# Tuning a nanobody against thioredoxin 1

The target was thioredoxin 1 from Erysipelotrichaceae: MLKNENFKEVLENEEFCLVLVSGDGCANCTTMTPIVNQMRDKFDELSVYVVDINQSNHKITEFYEIEVVPTILLLHRGHVISKVTGYQPEEILEIYIDCKIGEYKQRKVYAN

The starting binder was a nanobody, numbered sequentially along its chain: EVQLVESGGGLVQAGGSLRLSCVASGIDSRLNFIAWYRQPPGNERDWVATIYKELVVYADSVKGRFTVSRDNAKNTLYLQMNSLEPEDTATYYCWDLDNEIWGQGTLVTVSS

A model of the two together, with the target as the first chain:
């Protein structure tokens, strides 16, 4: 889905995006993947992507400076607005995303 | 700036109990959205529990043995750990999801 040659353009065209950085041999990543994918259904304005840190074509993780898995990035048009490392259960992640998107929208209104 | 300080770690025999503290300080330091994690020696940081307001969610491996509580007057979150096993040996961290900060960690060693 996201590739080294197109991720910047793809992510820049997404209003809000949740990116899970996953990896091999990561039990927490396996548990997190379905939880992160479910956020797509809970937030209309949110796109969801999963990226494997071990892929040979990994400029995405270098660009965002990700060294630990699982890591969840919340992005606005390609820019990181928050980062969570480690597992969180579905109910907690949902509340977190809602709060961070709302907080970001409030901040942007005042800054402009 | 918000700061988190964990304390209460130490050496305990299997079957024993220990209570950890996470104290928040700084302007707008509230313990409303906090998670406990642990990192066993040489391993990944594992999720233990999360508290949001009155909601507490526990990892399956600690349910019934660990309890999270909060003392708002002291701005302190507690992790009561009972029936400890050697597998509970780890450095324990609190994570403030609102302010996106970690504490320094407190080491718990459970001997057999």
């Amino acid at each position: 889905m996201l590739k080294n040659e197109n991720f910047k353009e793809v992510l820049e065209n997404e209003e809000f995006c949740l990116v899970l950085v996953s990896g091999d041999g990561c039990a927490n990543c396996t548990t997190m993947t379905p939880i992160v994918n479910q956020m797509r259904d809970k937030f209309d304005e949110l796109s969801v992507y999963v990226v494997d840190i071990n892929q040979s074509n990994h400029k995405i993780t270098e660009f965002y400076e990700i060294e630990v898995v699982p890591t969840i990035l919340l992005l606005h048009r390609g820019h990181v607005i928050s980062k969570v490392t480690g597992y969180q259960p579905e109910e907690i992640l949902e509340i977190y995303i809602d709060c961070k998107i709302g907080e970001y929208k409030q901040r942007k209104v005042y800054a402009n | 700036e918000v700061q988190l300080v964990e304390s209460g770690g130490g050496l305990v025999q299997a079957g024993g109990s220990l209570r950890l503290s996470c104290v928040a300080s700084g302007i707008d330091s509230r313990l409303n959205f906090i998670a406990w994690y642990r990192q066993p020696p040489g391993n990944e940081r594992d999720w233990v529990a999360t508290i949001y307001k009155e909601l507490v969610v526990y990892a399956d491996s600690v349910k019934g043995r660990f309890t999270v509580s909060r003392d708002n007057a002291k701005n302190t979150l507690y992790l009561q750990m009972n029936s400890l096993e050697p597998e509970d040996t780890a450095t324990y961290y609190c994570w403030d999801l609102d302010n996106e900060i970690w504490g320094q960690g407190t080491l718990v060693t459970v001997s057999s």

Every structure and outcome here was computed, and none was confirmed by experiment.

## Trial 1: Position 97

Tryptophan in place of the binder's Leu97 was a predicted loss for binding. In the starting design, which served as the reference, this CDR3 leucine rested against the target's Tyr96. With tryptophan, the binder could not be placed reliably, perhaps because the larger ring did not fit among the neighbours it had in this design.

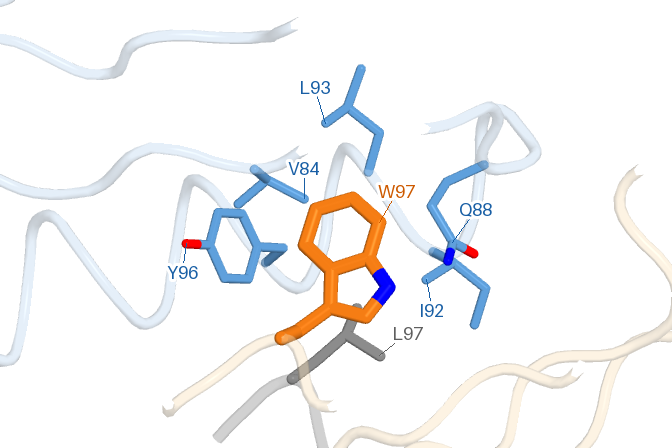
Tryptophan (orange) in place of Leu97 (gray), with target residues including Val84, Gln88 and Tyr96 in blue. Only one of the repeated predictions is pictured each time, with dashes for its possible hydrogen bonds; the text counts only contacts that most of the models share.

## Trial 2: Position 33

With arginine in place of Phe33, the binder was predicted to grip the target worse. The CDR1 phenylalanine had covered the target's Ile92, Ile95 and Tyr96, and no dependable binding mode emerged without it. A charged side chain probably suited this greasy helical surface poorly.

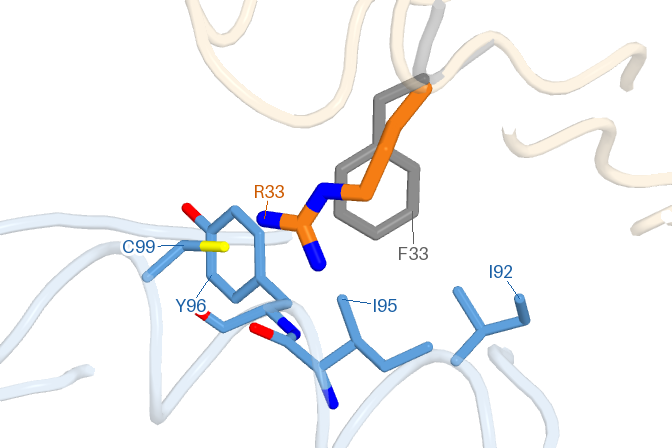
Arginine in place of Phe33, laid onto the reference pose beside the target's Ile92, Ile95, Tyr96 and Cys99.

## Trial 3: Positions 35, 55, 97 and 100

Our model estimated that tyrosine in place of Ala35, isoleucine in place of Leu55, glycine in place of Leu97 and proline in place of Glu100 together left binding about the same.

The binder shifted on the target. Its Tyr35 hydrogen-bonded to the target's Gln88, which alanine had only grazed, and pressed against the target's Ile92. Its Trp95 also settled onto the target's Val84 and Thr85. However, Gly97 gave up most of leucine's contact with the target's Tyr96, and Ile55 and Pro100 made only glancing contacts. Gains and losses may have cancelled, and the reference stayed.

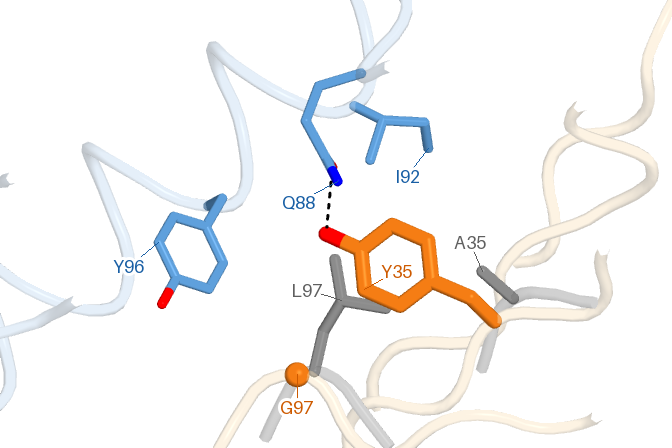
Tyrosine in place of Ala35 and glycine in place of Leu97, with the target's Gln88, Ile92 and Tyr96.

## Trial 4: Position 52

Given proline in place of Tyr52, the binder was expected to bind worse. The CDR2 tyrosine had lain against the target's Ile95, whereas the variant found no convincing position. Proline removes the aromatic ring and restricts the backbone, and either change could have been responsible.

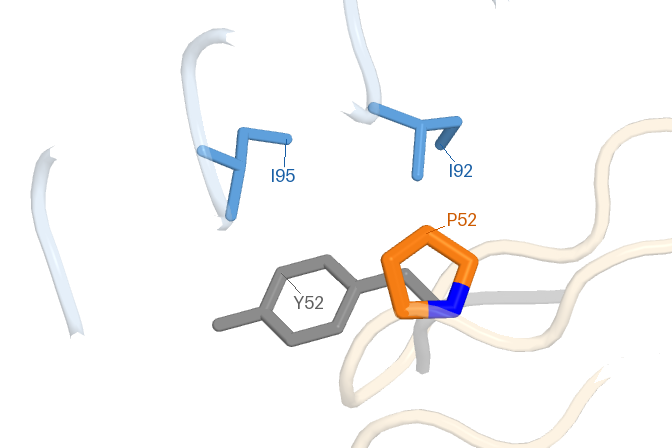
Proline in place of Tyr52, with the target's Ile92 and Ile95.

## Trial 5: Position 98

With proline in place of Asp98, predicted binding was tentatively reduced. This CDR3 aspartate had only brushed the target's Lys100, so its contacts did little to explain why the complex became uncertain. Proline may have distorted the loop.

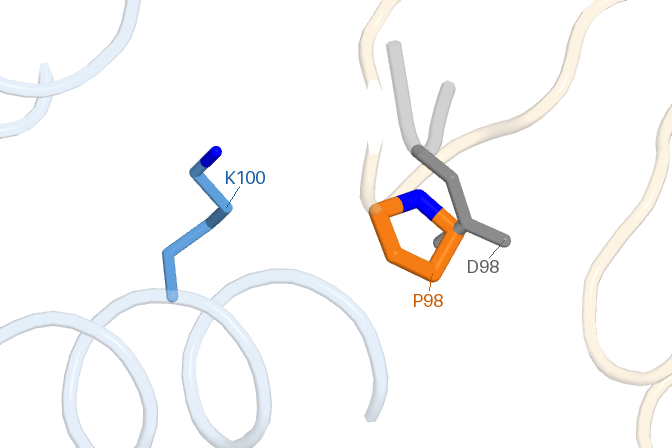
Proline in place of Asp98, with the target's Lys100.

## Trial 6: Position 35

Against the reference, arginine in place of Ala35 lowered the computed affinity. The small CDR1 alanine had sat just within reach of the target's Gln88. The variant had no trustworthy pose, suggesting that a long, charged side chain was hard to accommodate there.

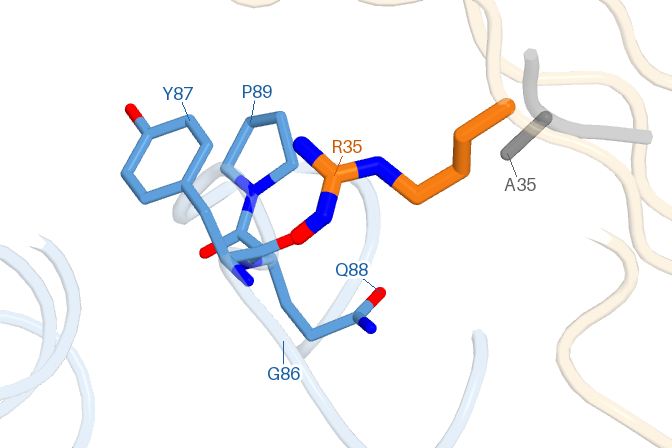
Arginine in place of Ala35, with the target's Gly86, Tyr87, Gln88 and Pro89.

## Trial 7: Position 50

Methionine in place of Thr50 was a loss for modelled binding. The CDR2 threonine had done two jobs, hydrogen-bonding to the target's Gln88 and nestling against its Ile92. Methionine is longer and lacks the hydroxyl, which might explain why the binder no longer settled into a clear position.

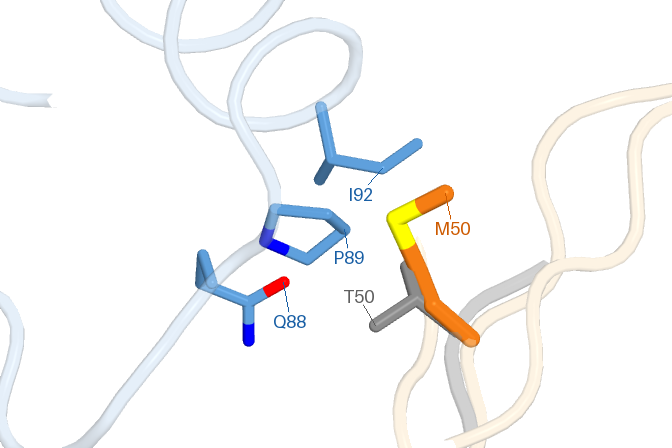
Methionine in place of Thr50, laid onto the reference pose beside the target's Gln88, Pro89 and Ile92.

## Trial 8: Position 35

With tyrosine in place of Ala35 as its only swap, the binder had a weaker predicted grip. Alanine's light touch on the target's Gln88 gave way to an unresolved interface. The same tyrosine had been tolerated in trial 3, where the accompanying swaps and shifted pose may have made room for it.

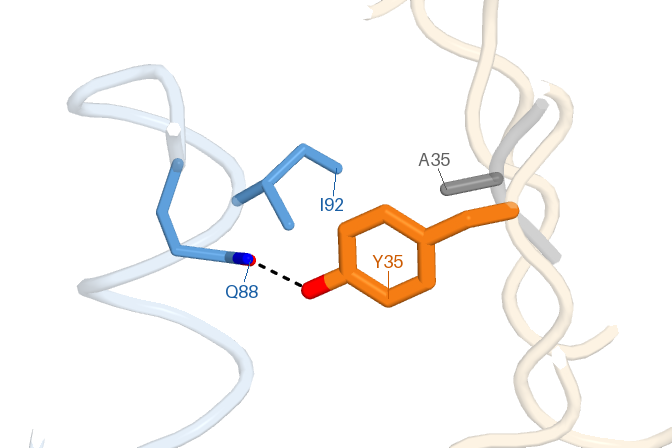
Tyrosine in place of Ala35, with the target's Gln88 and Ile92.

## Trial 9: Positions 33, 52, 55 and 57

Our model estimated that leucine in place of Phe33, histidine in place of Tyr52, asparagine in place of Leu55 and isoleucine in place of Val57 diminished binding. No reliable complex formed. Leu55 and Val57 had lacked lasting contacts, while the two rings had together covered the target's Ile92, Ile95 and Tyr96. Shrinking both was a plausible cause, although none of these swaps was tested alone.

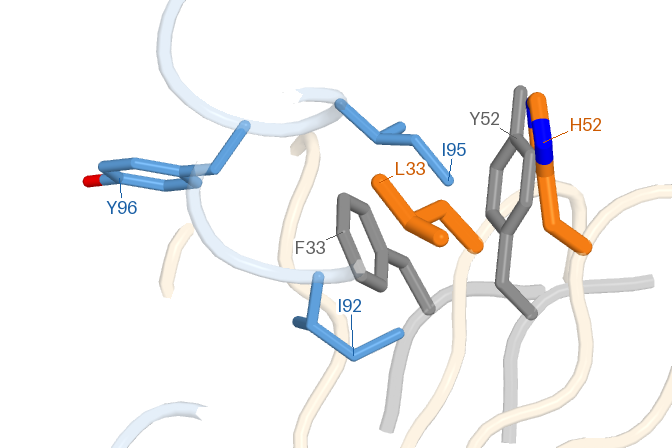
Leucine in place of Phe33 and histidine in place of Tyr52, with the target's Ile92, Ile95 and Tyr96.

## Trial 10: Position 55

Given lysine in place of Leu55, the binder was expected to bind about equally well. The CDR2 leucine had had no regular partner, while lysine reached the target's Glu91 and formed a salt bridge. Pairing charges means stripping water from them, a cost that may have offset the attraction. The swap was not kept.

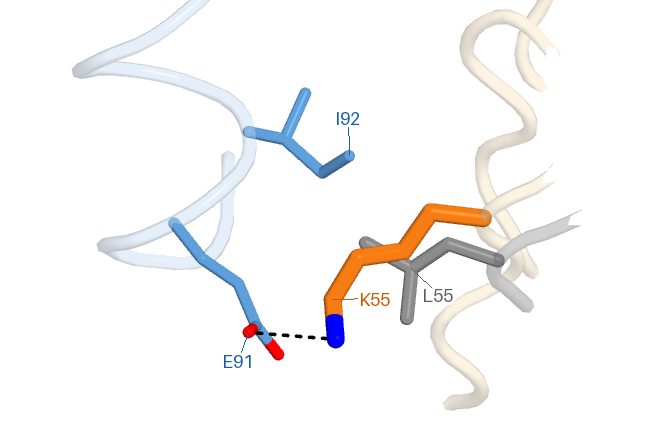
Lysine in place of Leu55, with the target's Glu91 and Ile92.

## Trial 11: Position 33

With tryptophan in place of Phe33, predicted binding was tentatively improved. The new ring stayed on the target's Ile95 and Tyr96 but let go of its Ile92. Elsewhere, the binder's framework Glu44 gained a hydrogen bond to the target's Ala27 backbone and contact with the adjacent Asn28, and the binder's Trp102 met the target's Thr85. The broader ring may have seated the whole binder better. This variant became the reference.

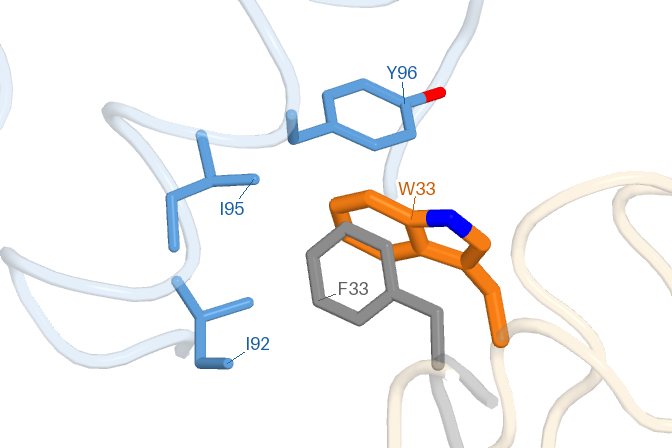
Tryptophan in place of Phe33, with the target's Ile92, Ile95 and Tyr96.

## Trial 12: Position 52

Relative to the new reference, tryptophan in place of Tyr52 raised the predicted affinity. Both rings leaned on the target's Ile95, while the binder's Glu44 and Glu100 lost packing against the target's Asn28 and Ser82, respectively. The contacts did not explain the gain, though a larger ring might shield the isoleucine better. Trp52 was carried forward alongside Trp33.

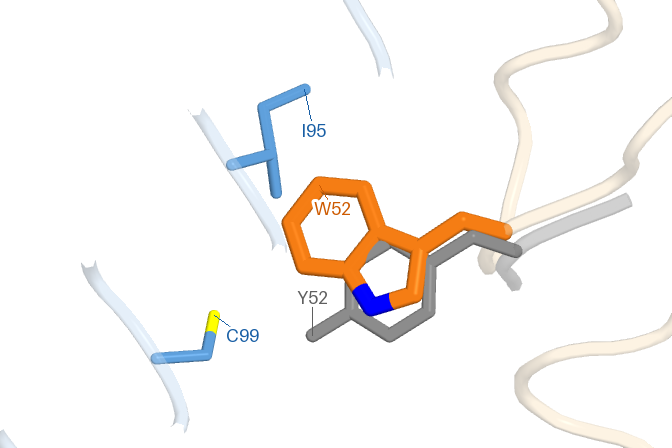
Tryptophan in place of Tyr52, with the target's Ile95 and Cys99.

## Trial 13: Positions 33, 53, 95 and 97

Isoleucine in place of Trp33, arginine in place of Lys53, threonine in place of Trp95 and tryptophan in place of Leu97 were together a large predicted gain for binding.

Leu97 had touched the target's Gln88 and Tyr96. Trp97 kept both, reached the target's Val84 and Leu93, and hydrogen-bonded to its Thr85 backbone. The binder's Thr50, Trp52 and Leu55 also gained packing, while its Glu100 released the target's Lys83. Ile33 held the target's Tyr96 but gave up its Ile95 and Cys99. Thr95 lost the old tryptophan's contact with the target's Thr85, and position 53 had no stable partner before or after.

Tryptophan at 97 had fared worse alone in trial 1, so removing the binder's bulky Trp95 nearby may have given it room, but no variant isolated that effect. All four swaps entered the reference.

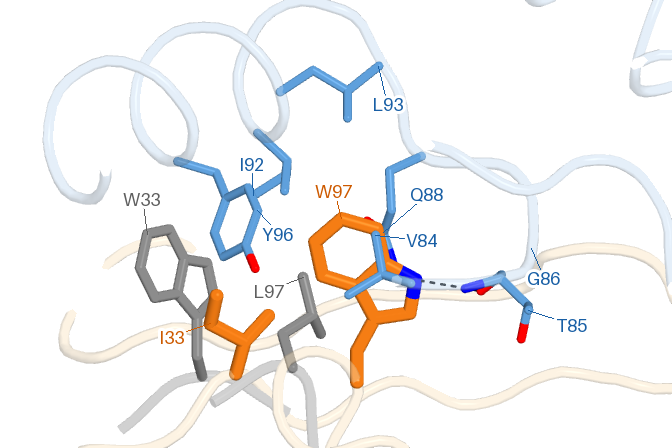
Tryptophan in place of Leu97 and isoleucine in place of Trp33, with target residues including Val84, Thr85, Gln88, Leu93 and Tyr96.

## Trial 14: Positions 55 and 57

With isoleucine in place of Leu55 and threonine in place of Val57, the binder was predicted to grip far worse. Both CDR2 positions had by now joined the interface. Ile55 kept the target's Ile92 but lost its Glu91, while Thr57 kept the target's Pro89 but lost its Ile92. The binder's Trp52 picked up that isoleucine, yet its Asp46 lost a hydrogen bond to the target's Asn28. A hydroxyl beside a nonpolar patch may have been costly, though the two swaps could not be separated.

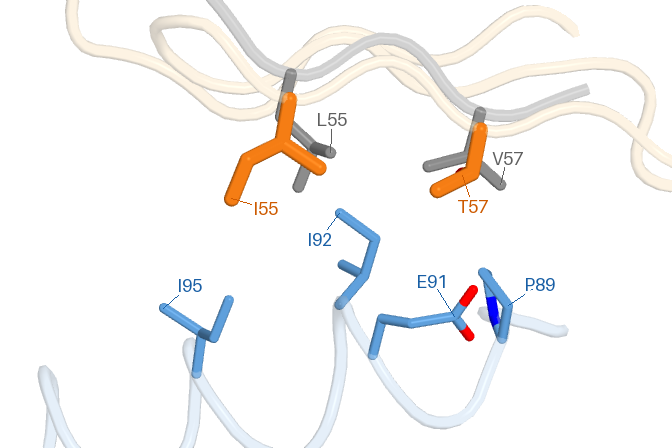
Isoleucine in place of Leu55 and threonine in place of Val57, with the target's Pro89, Glu91, Ile92 and Ile95.

## Trial 15: Positions 50, 55, 97 and 98

Our model estimated that valine in place of Thr50, tyrosine in place of Leu55, tyrosine in place of Trp97 and serine in place of Asp98 greatly diminished binding.

Val50 could not keep the hydrogen bond to the target's Gln88, and Tyr55 lay on the target's Ile95 instead of its Glu91 and Ile92. Tyr97 still bonded to the target's Thr85 but left its Val84, Leu93 and Tyr96. Ser98 lost aspartate's hydrogen bond to the target's Tyr96 and salt bridge to its Lys100. The pose moved, and the binder's Tyr37 and Glu44 also lost hydrogen bonds. No single swap could be blamed.

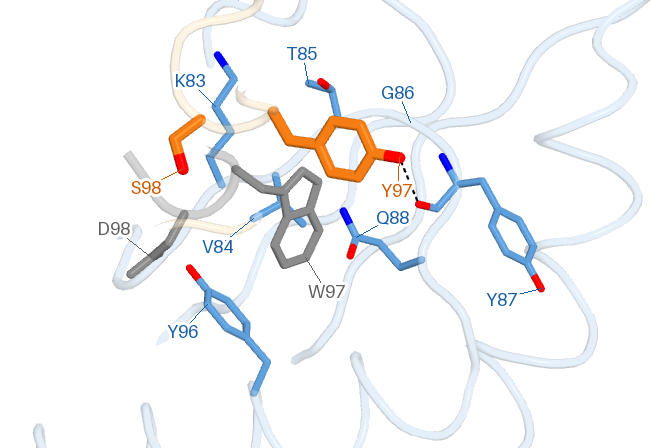
Tyrosine in place of Trp97 and serine in place of Asp98, with target residues including Val84, Thr85, Gln88 and Tyr96.

## Trial 16: Positions 50 and 55

Given glutamine in place of Thr50 and asparagine in place of Leu55, the binder was expected to bind far worse. Both original residues had touched the target's Ile92, and Thr50 had bonded to its Gln88. The variant had no well-defined placement. Glutamine can form hydrogen bonds but may have been too long, while asparagine removed nonpolar surface.

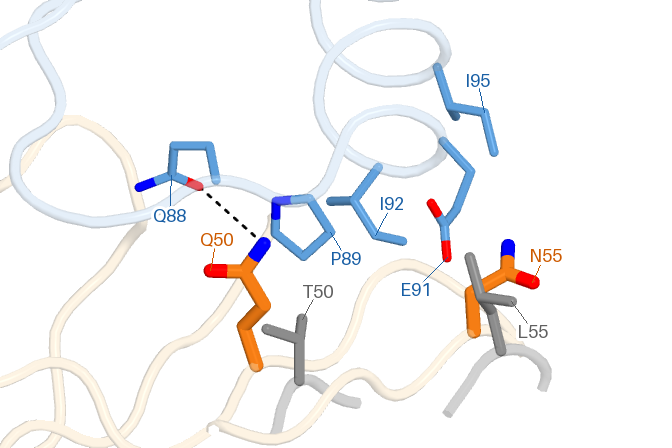
Glutamine in place of Thr50 and asparagine in place of Leu55, with target residues including Gln88, Glu91 and Ile92.

## Trial 17: Position 50

With leucine in place of Thr50, predicted binding was sharply reduced. No credible arrangement replaced threonine's hold on the target's Gln88 and Ile92. Taken with the methionine, valine and glutamine variants, this suggested that the site favored both small size and a hydroxyl.

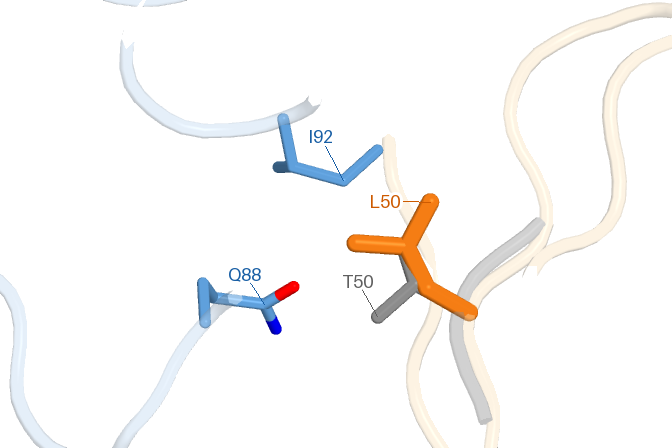
Leucine in place of Thr50, laid onto the reference pose beside the target's Gln88 and Ile92.

## Trial 18: Positions 33 and 100

With the reference as the baseline, tryptophan in place of Ile33 and aspartate in place of Glu100 raised the computed affinity. Isoleucine had reached only the target's Tyr96, whereas tryptophan also spanned its Ile92, Ile95 and Cys99. The shorter Asp100 in CDR3 kept a hydrogen bond to the target's Thr85 but lost glutamate's backbone bond and packing along that strand. The binder's Glu44 gained the target's Cys26, while its Trp52 and Leu55 shed some packing. Fuller coverage of the helix was a plausible cause, although aspartate's share remained unknown. Both swaps were kept.

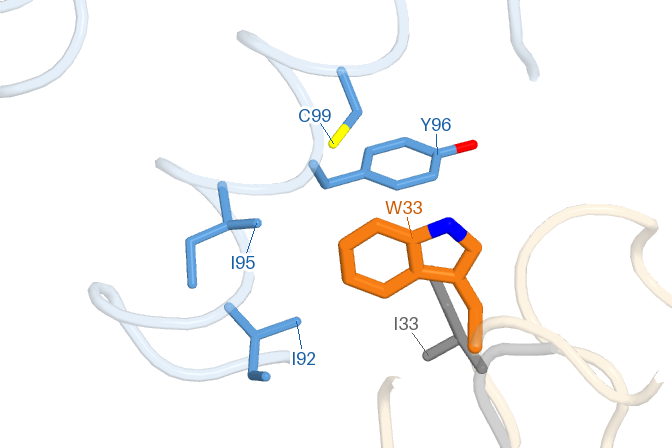
Tryptophan in place of Ile33, with the target's Ile92, Ile95, Tyr96 and Cys99.

## Trial 19: Position 35

Lysine in place of Ala35 was a large predicted loss for binding. Alanine had still only skimmed the target's Gln88, yet replacing it left the binder's position uncertain. As with arginine, there was probably little room for a long, charged side chain.

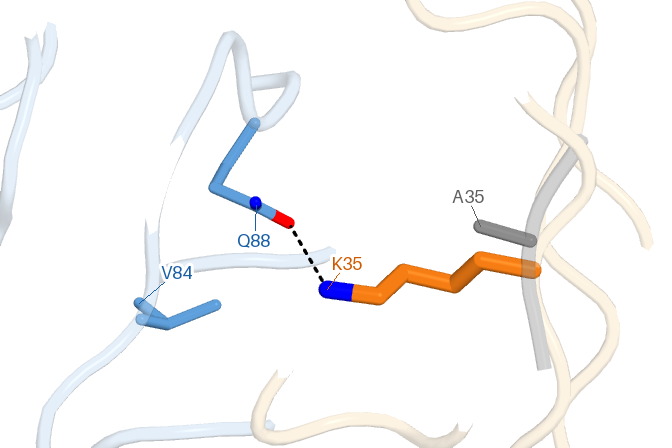
Lysine in place of Ala35, with the target's Val84 and Gln88.

## The resulting design

The best design came from trial 18 and was predicted to bind far better than the start. It differed by Trp33, Trp52, Arg53, Thr95, Trp97 and Asp100.

Its sequence was: EVQLVESGGGLVQAGGSLRLSCVASGIDSRLNWIAWYRQPPGNERDWVATIWRELVVYADSVKGRFTVSRDNAKNTLYLQMNSLEPEDTATYYCTDWDNDIWGQGTLVTVSS

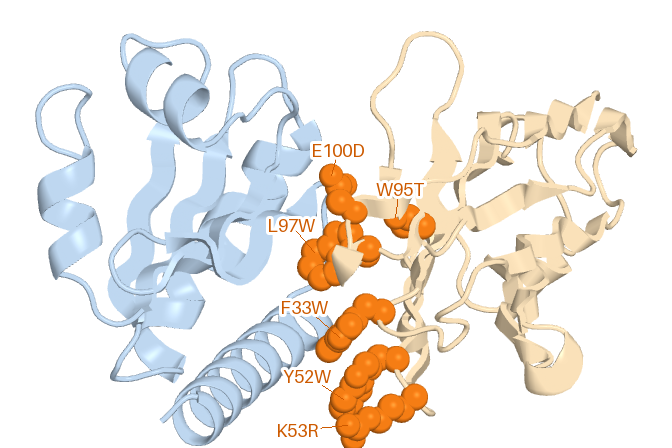
The whole final complex, with the target in pale blue, the binder in pale orange and side chains that differ from the start as orange spheres.

## What this target wants from a binder

The predictions favored broad aromatic side chains against the target's helix, with binder Trp33 across its Ile92, Ile95, Tyr96 and Cys99, and binder Trp52 alongside. The binder's Trp97 linked that helix to the target's strand at Val84 and Thr85, but was favored only in a combination that included the smaller Thr95.

Around these rings, the favored binder kept well-placed polar groups. Its Tyr37 and Thr50 bonded to the target's Gln88, its Asp98 to the target's Tyr96 and Lys100, and its Asp100 to the target's Thr85. Framework residues 44 to 46 held the target's Cys26 to Asn28. The binder's Trp47 covered the target's Tyr87 and Pro89, and its nonpolar Val57 met the target's Ile92.

The predictions disfavored arginine at binder position 33, proline at 52 or 98, bulky residues introduced alone at 35, and every variant that replaced Thr50.